The target is a PqqD family protein from Alphaproteobacteria, possibly a single domain of a longer chain. Its binding site lies mainly on strands and their adjoining loops, and the binder is an antibody Fv.

Target sequence: MVERSVGPSATVVRNDEVLAAVVDGELVLMSVEQGLYFGLDPIGADIWRRMETAVRVSDLCACLVADYDGDPMQIERDVLDLLGRMADRKLVSVTE

Starting design: VH: QVQLVQSGPEVKKPGTSMKISCKASGFTLTSFRVQWVRQARGQRLEWIGWIRSKDGKTNYAQKFQERVTITRDMSTSTAYMELSSLRSEDTAVYYCAALNLQEPQLHYWGQGTLVTVSS VL: DIQMTQSPSSLSASVGDRVTITCRASQSIGILLNWYQQKPGRAPKLLIYAASNLQSGVPSRFSGSGSGTDFTLTISSLQPEDFATYYCQQILGFSYTFGQGTKLEIK

This is the structural model for those sequences.
């Protein structure tokens, strides 16, 4: 099976099977099916909040560029990397 | 005002079935998993199973797998648990509880339903 | 299924005592552990979620710690209303098993 990476045209949403809780001041995600930990820094926590409802990755990136006043290409790379790692751990659901 | 309200107590004969309702009042079950738990008099809490409200997926404790059915009706925000082939050892208080994994502080218990199975 | 073992099964304590109750999982459950208080004839009440997070409205004398397999509930200064049975529950995977309970009685 060929596994596909998360791209800008994809739509993402939080996986329902994830506990989200604060531990030592940081947001921690734990898949209740996989038992895998994933810690989020403040920007990652903001991205998690924005995926409460399904969102296109390109739209998510545009919002983050606007809110964080950063390099659009770097933000896109960082978001795609984060979402890929989260998808690998079943923390988000991805549709094309 | 946010609460789970369970149906009233039942007295049943062995070999019959019982079905308990658990209605969300003041909230909807959409993002919740509803678990069912029982407790016989003086005994520990015993997990029966859960239903994921969004799509109706269930999972049951092995002990109950052959006799329990958990369902939900999203239009009424009500979960149900049915236990068949009742025995005297099924006499217990049955609880429902709504859990939200992504907002775990959103957590509610029903008041309990006493089911008595008398021979 | 993941087995949850509580210790002690019961204890007697006096108002003002520090009380510690432990819960051990048969495999790592990360932080997927809840603590409950239950008084006779009442539904369980959530005290701690995700191992260490205090539920709203629960007094700060209650605290939870641990991750993986070993978890602790602590009551720093026992009050008369704290005499109850305490349960841990894991929520990893497909079943949500409880510990056998710890009955805390007044001495």
């Amino acid at each position: 099976m060929v596994e596909r990476s998360v791209g800008p045209s994809a739509t993402v949403v939080r996986n329902d099977e994830v506990l989200a809780a604060v531990v030592d001041g940081e947001l921690v995600l734990m898949s209740v099916e996989q038992g895998l930990y994933f810690g989020l820094d403040p920007i990652g926590a903001d991205i998690w909040r924005r995926m409460e409802t399904a969102v296109r990755v390109s739209d998510l990136c545009a919002c983050l560029v606007a809110d964080y006043d950063g390099d659009p290409m770097q933000i896109e790379r960082d978001v795609l990397d984060l979402l890929g790692r989260m998808a690998d751990r079943k923390l988000v659901s991805v549709t094309e | 005002q946010v609460q789970l309200v369970q149906s009233g107590p039942e007295v049943k004969k062995p070999g019959t079935s019982m079905k308990i309702s658990c209605k969300a009042s003041g909230f909807t079950l959409t993002s919740f998993r509803v678990q069912w738990v029982r407790q016989a008099r003086g005994q520990r809490l015993e997990w029966i199973g859960w239903i994921r409200s969004k799509d109706g997926k269930t999972n049951y404790a092995q002990k109950f797998q052959e006799r329990v059915t958990i369902t939900r009706d999203m239009s009424t925000s009500t979960a149900y648990m049915e236990l068949s082939s009742l025995r005297s050892e099924d006499t217990a208080v049955y609880y429902c509880a709504a859990l939200n994994l992504q907002e775990p502080q959103l957590h509610y218990w029903g008041q309990g339903t006493l089911v008595t199975v008398s021979s | 299924d993941i087995q949850m073992t509580q210790s002690p099964s019961s204890l007697s304590a006096s108002v003002g005592d520090r009380v510690t109750i432990t819960c051990r999982a048969s495999q790592s459950i990360g932080i997927l552990l809840n603590w409950y208080q239950q008084k006779p004839g009442r539904a369980p009440k959530l005290l701690i979620y995700a191992a260490s997070n205090l539920q709203s409205g629960v007094p700060s004398r209650f605290s939870g710690s641990g991750s993986g397999t070993d978890f602790t509930l602590t009551i720093s200064s026992l009050q008369p209303e704290d005499f109850a049975t305490y349960y841990c529950q894991q929520i990893l995977g497909f079943s949500y098993t409880f510990g056998q309970g710890t009955k805390l009685e007044i001495k």

Every structure here is computed, and every effect on binding is a prediction model's judgement of the interface rather than a measurement. Numbering runs sequentially along each chain, not by an antibody scheme. Binder residues are marked VH or VL, and unmarked residues are the target's. Each variant is made from, and compared with, the best design so far, called the incumbent.

## Variant 1

What does VL G93->P, in CDR-L3, do?

Prediction: It ranks worse, and the starting design stays. The glycine forms a backbone hydrogen bond with V32, whereas the variant cannot be placed reliably. Proline lacks an amide hydrogen and restricts the backbone, either of which could disrupt that bond.

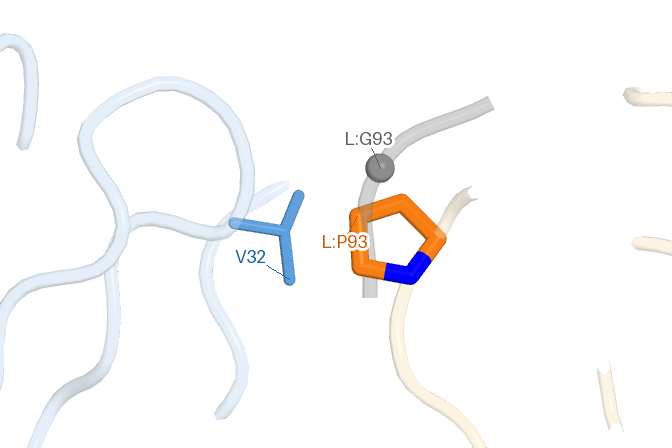
VL G93->P near V32, with the old side chain gray, the new one orange and target residues blue. The close-ups each come from a single predicted structure, whose polar contacts are dashed; the text follows the consensus of the predictions, so the two can differ.

## Variant 2

How does VH R52->K + VH Q102->N fare?

Prediction: The modelled interface improves, making this the incumbent. In CDR-H2, lysine keeps arginine's salt bridge to E17 and adds one to D16. In CDR-H3, asparagine still touches R14 and bonds to the N15 backbone, and it gains hydrogen bonds to the V18 backbone. VH E103 also picks up a salt bridge with R14. The shorter amide may suit the strand edge, though neither substitution is tested alone.

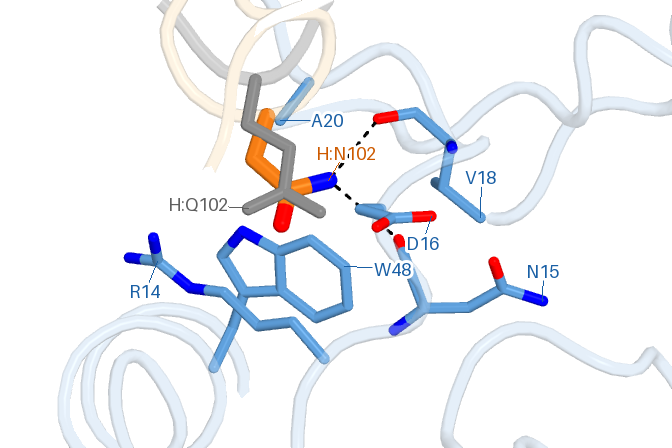
VH Q102->N with R14, N15, D16, V18, A20 and W48.

## Variant 3

What follows from VH L101->F + VL L32->I?

Prediction: The ranking is about level, so the incumbent stands. In CDR-H3, phenylalanine loses leucine's contact with E17 but keeps L19, V32 and the backbone bond to A20. In CDR-L1, isoleucine covers L19, M30 and V32 as leucine does. This greasy patch seems to accept either pair.

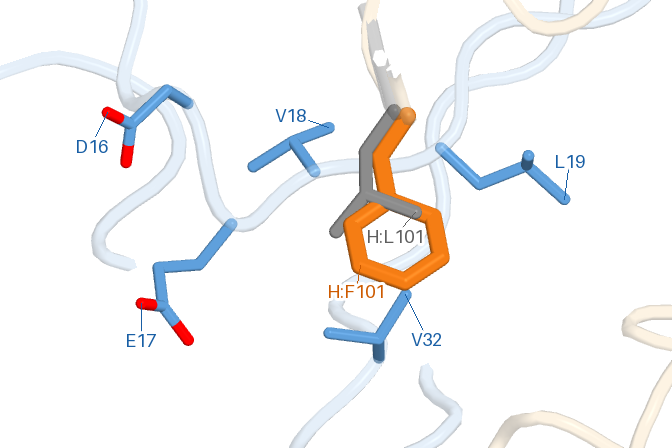
VH L101->F beside D16, E17, V18, L19 and V32.

## Variant 4

Does VL F94->S, in CDR-L3, matter?

Prediction: It is predicted to improve binding and is carried forward. Neither side chain touches the target consistently, so the contacts do not explain the gain.

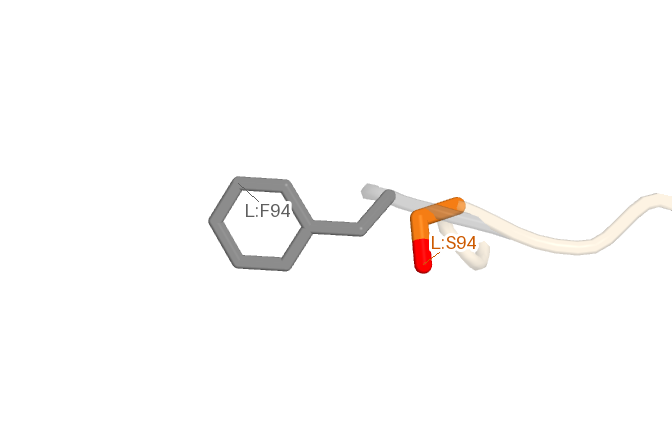
VL F94->S, with no target residue close enough to draw.

## Variant 5

What is the effect of VH L101->G + VH N102->K + VL S52->Y?

Prediction: The modelled interface deteriorates sharply, and the incumbent stays. No dependable binding arrangement emerges. Glycine removes the side chain lying against E17, L19 and V32, and lysine replaces a hydrogen-bonding amide with a positive charge near R14. Both could plausibly hurt, as could tyrosine's bulk in CDR-L2, where serine only grazes V22.

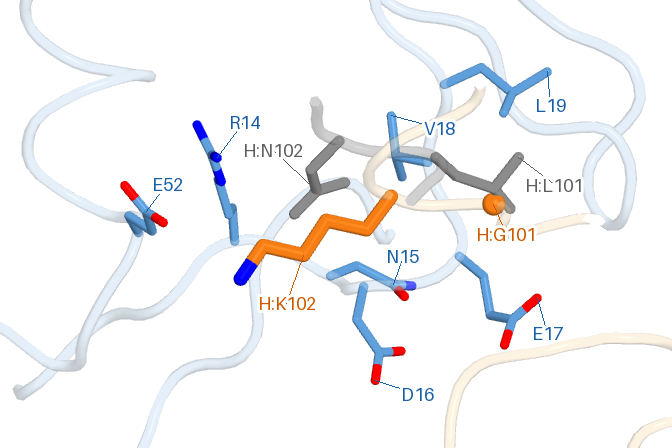
VH N102->K and VH L101->G with R14, the N15 to L19 stretch and E52.

## Variant 6

How does VL L92->F, in CDR-L3, compare?

Prediction: It ranks far worse and is dropped. Leucine rests against V32, while the phenylalanine variant has no convincing placement. The ring may be hard to accommodate among the incumbent's other side chains.

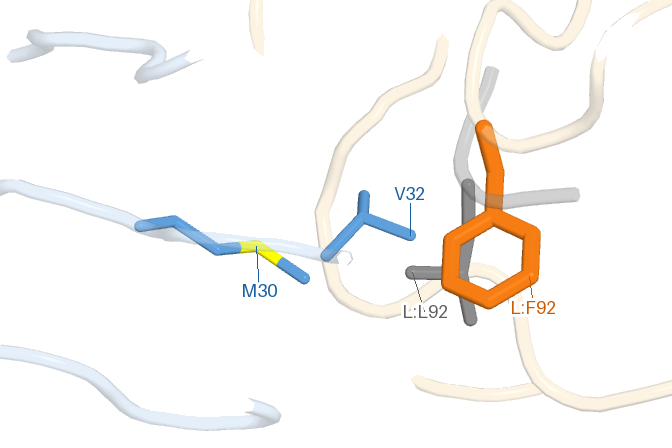
VL L92->F near M30 and V32.

## Variant 7

And VL L32->I + VL L92->F?

Prediction: This pair is predicted to impair binding severely, so the incumbent holds. The binder shifts: isoleucine keeps M30 but loses L19 and V32, and phenylalanine merely brushes M30 and V32. VH L101 also leaves V32, and VL I31 loses L19 and its backbone bond to Y37. Weaker coverage of the hydrophobic patch probably accounts for the decline.

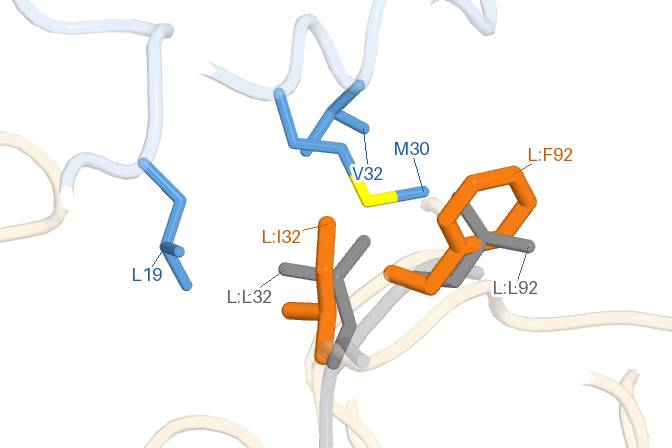
VL L32->I and VL L92->F with L19, M30 and V32.

## Variant 8

What happens with VH N102->Q + VH E103->D, both in CDR-H3?

Prediction: The variant ranks much worse and is set aside. Its position on the target is uncertain. The chemistry is conserved but the reach changes: glutamine may fit the V18 backbone less well, and aspartate may fall short of R14, which glutamate pairs with.

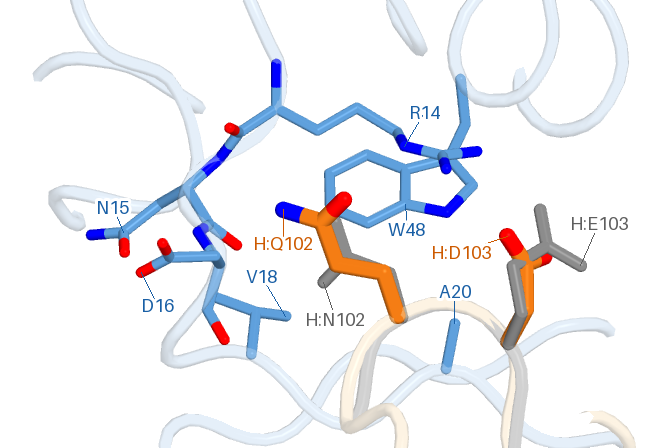
VH N102->Q and VH E103->D near R14, N15, D16 and V18, with the variant laid onto the earlier design's pose.

## Variant 9

What comes of VH R33->F + VH L101->F + VL L92->F?

Prediction: Binding is predicted to improve, and this becomes the incumbent. In CDR-H1, VH F33 trades arginine's salt bridge with E17 for packing against D16 and E17. VH F101 keeps V32 and the A20 backbone bond but gives up E17 and L19, while VL F92 lies against G35 instead of V32.

There are costs: VH K52 loses its D16 salt bridge and E17 packing, VL I31 loses its Y37 bond, and VH E103 nears the like-charged E52. The rings may compensate by fitting the surface better together. None earns sole credit, but the effect of VL F92 evidently depends on its surroundings.

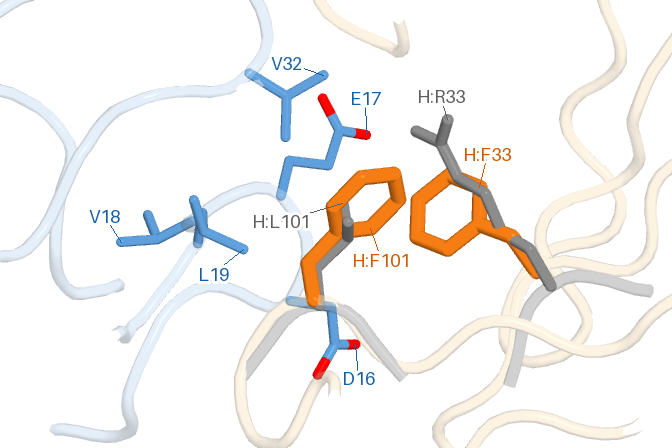
VH L101->F and VH R33->F with D16, E17, V18, L19 and V32.

## Variant 10

How does VH K54->Y, in CDR-H2, turn out?

Prediction: The modelled interface deteriorates greatly, leaving the incumbent in place. Lysine forms a salt bridge with D16, which neutral tyrosine cannot replace. That loss may be why the variant finds no reliable fit.

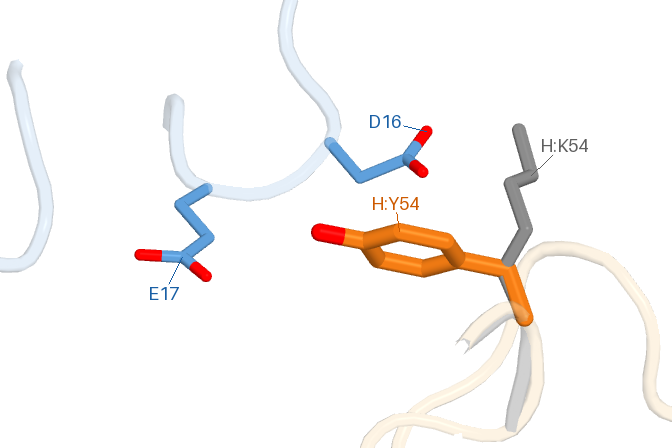
VH K54->Y near D16 and E17, with the variant overlaid on the earlier design's pose.

## Variant 11

What does VH F33->G, in CDR-H1, do?

Prediction: It ranks far below the incumbent and is discarded. The ring lies against D16 and E17, and without it the complex is poorly defined. Glycine offers neither that surface nor the earlier arginine's charge, and it may loosen the loop.

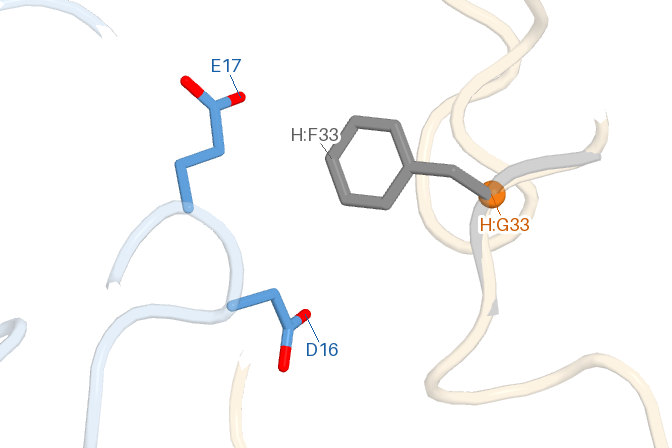
VH F33->G near D16 and E17, with the variant set onto the earlier design's pose.

## Variant 12

What about VH K52->R + VH E103->D?

Prediction: A large loss of binding is predicted, so neither is kept. Arginine retains the E17 salt bridge but loses lysine's contact with D16. Aspartate makes no lasting contact, escaping the proximity to E52 but forfeiting the R14 salt bridge. Its shorter reach is a plausible cause, though it is never tested alone.

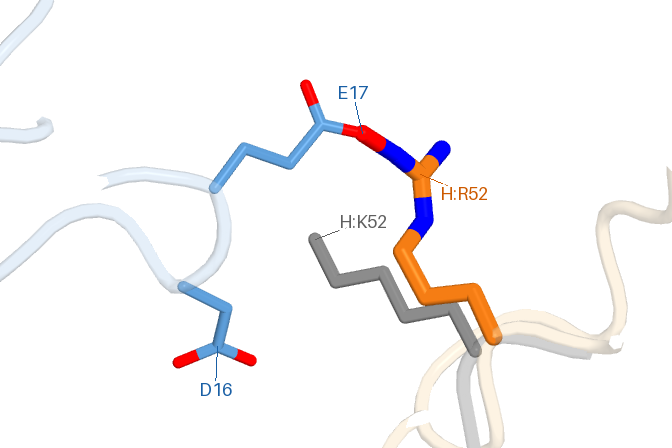
VH K52->R beside D16 and E17.

## Variant 13

How does VH F33->K + VH N102->Y + VL I31->V rank?

Prediction: It ranks far worse, and the incumbent remains. The model cannot settle on a placement. Lysine removes the ring against D16 and E17, tyrosine removes the amide bonded to R14, N15 and V18, and valine shortens the CDR-L1 side chain touching L19. Their shares of the loss cannot be separated.

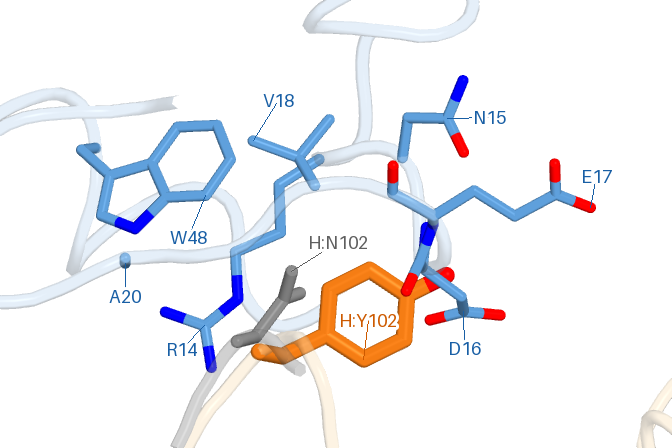
VH N102->Y near R14, N15 and V18, with the variant laid onto the earlier design's pose.

## Variant 14

What results from VH F101->L + VH N102->Q + VL G30->P?

Prediction: The modelled interface deteriorates markedly, and the incumbent is kept. No trustworthy complex forms. The VH substitutions restore starting residues at the contacts with V32 and the V18 backbone, where they may no longer suit their neighbors. Proline could also distort CDR-L1, where glycine only skims M30.

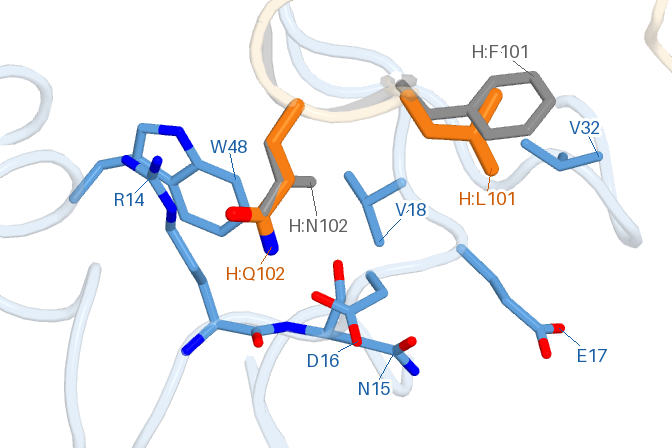
VH N102->Q and VH F101->L near R14, V18 and V32, with the variant overlaid on the earlier design's pose.

## Variant 15

What is the effect of VH N102->I, in CDR-H3?

Prediction: It is predicted to impair binding heavily and is not adopted. The variant has no secure placement. Isoleucine is close to asparagine in size but cannot make its side-chain hydrogen bonds, which suggests that the pocket formed by R14, N15 and V18 needs a polar group.

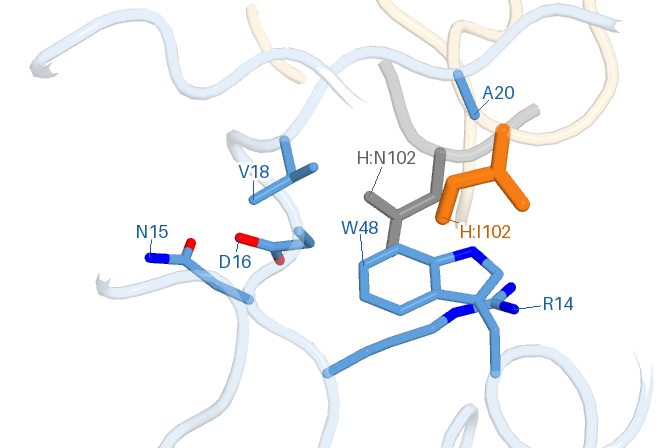
VH N102->I with R14, N15, D16, V18, A20 and W48.

## Variant 16

How does VH P104->F, in CDR-H3, fare?

Prediction: The incumbent stays, as this variant ranks far worse. Proline nestles against L19 and A20, while phenylalanine holds no steady contact. VH K52 also loses its E17 salt bridge, VH N102 its R14 hydrogen bond and VL I31 its L19 contact. Such widespread losses suggest that the compact, rigid proline helps seat the binder.

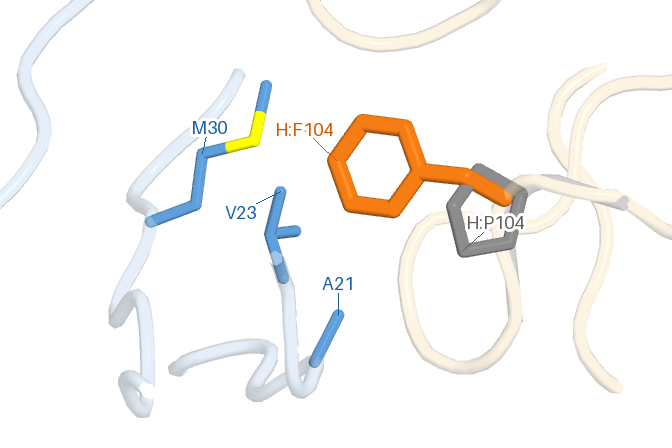
VH P104->F near A21, V23 and M30, with the old binder laid onto the new pose.

## Variant 17

What follows from VH N102->Y + VL I31->M + VL F92->Y?

Prediction: The modelled interface deteriorates steeply, and the incumbent is unchanged. The variant cannot be positioned with confidence. Losing the VH N102 amide is a likely contributor, given the isoleucine result. A more flexible side chain at L19 and an added hydroxyl near G35 may also matter.

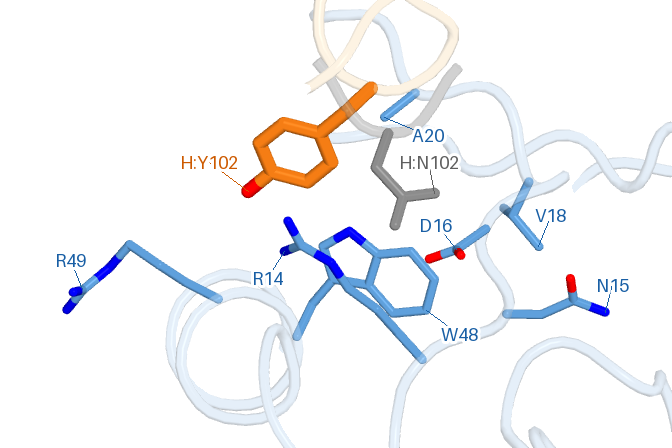
VH N102->Y with R14, N15, D16, V18, A20, W48 and R49.

## What the target wants

The best design is variant 9, which ranks far better than the start and has a confidently modelled interface. It carries VH R33->F + VH R52->K + VH L101->F + VH Q102->N + VL L92->F + VL F94->S.

Final design: VH: QVQLVQSGPEVKKPGTSMKISCKASGFTLTSFFVQWVRQARGQRLEWIGWIKSKDGKTNYAQKFQERVTITRDMSTSTAYMELSSLRSEDTAVYYCAALNFNEPQLHYWGQGTLVTVSS VL: DIQMTQSPSSLSASVGDRVTITCRASQSIGILLNWYQQKPGRAPKLLIYAASNLQSGVPSRFSGSGSGTDFTLTISSLQPEDFATYYCQQIFGSSYTFGQGTKLEIK

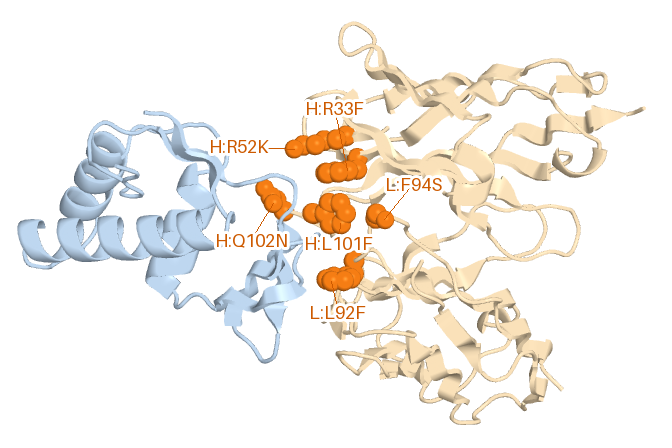
The final complex, with the target pale blue, the binder pale orange and side chains that differ from the start as orange spheres.

At the acidic D16 and E17 loop, the predictions favor positive charge from VH K52, VH K54 and VH K57, with VH F33 lying alongside. Along the neighboring strand, they favor the small amide of VH N102 for the N15 and V18 backbone, the reach of VH E103 for R14, and the compact VH P104 against L19 and A20. VH F101 and VL N53 add hydrogen bonds to the backbone of A20 and V22, respectively.

The L19, M30 and V32 patch takes hydrophobic side chains from VH F101, VL I31 and VL L32. VL F92 is favored only in the company of VH F33 and VH F101, and VL S94 helps without a steady contact.

The predictions argue against proline at VL 93, glycine at VH 33, tyrosine at VH 54 and phenylalanine at VH 104. Every variant that replaces VH N102 or shortens VH E103 also ranks far worse, although most carry other substitutions too.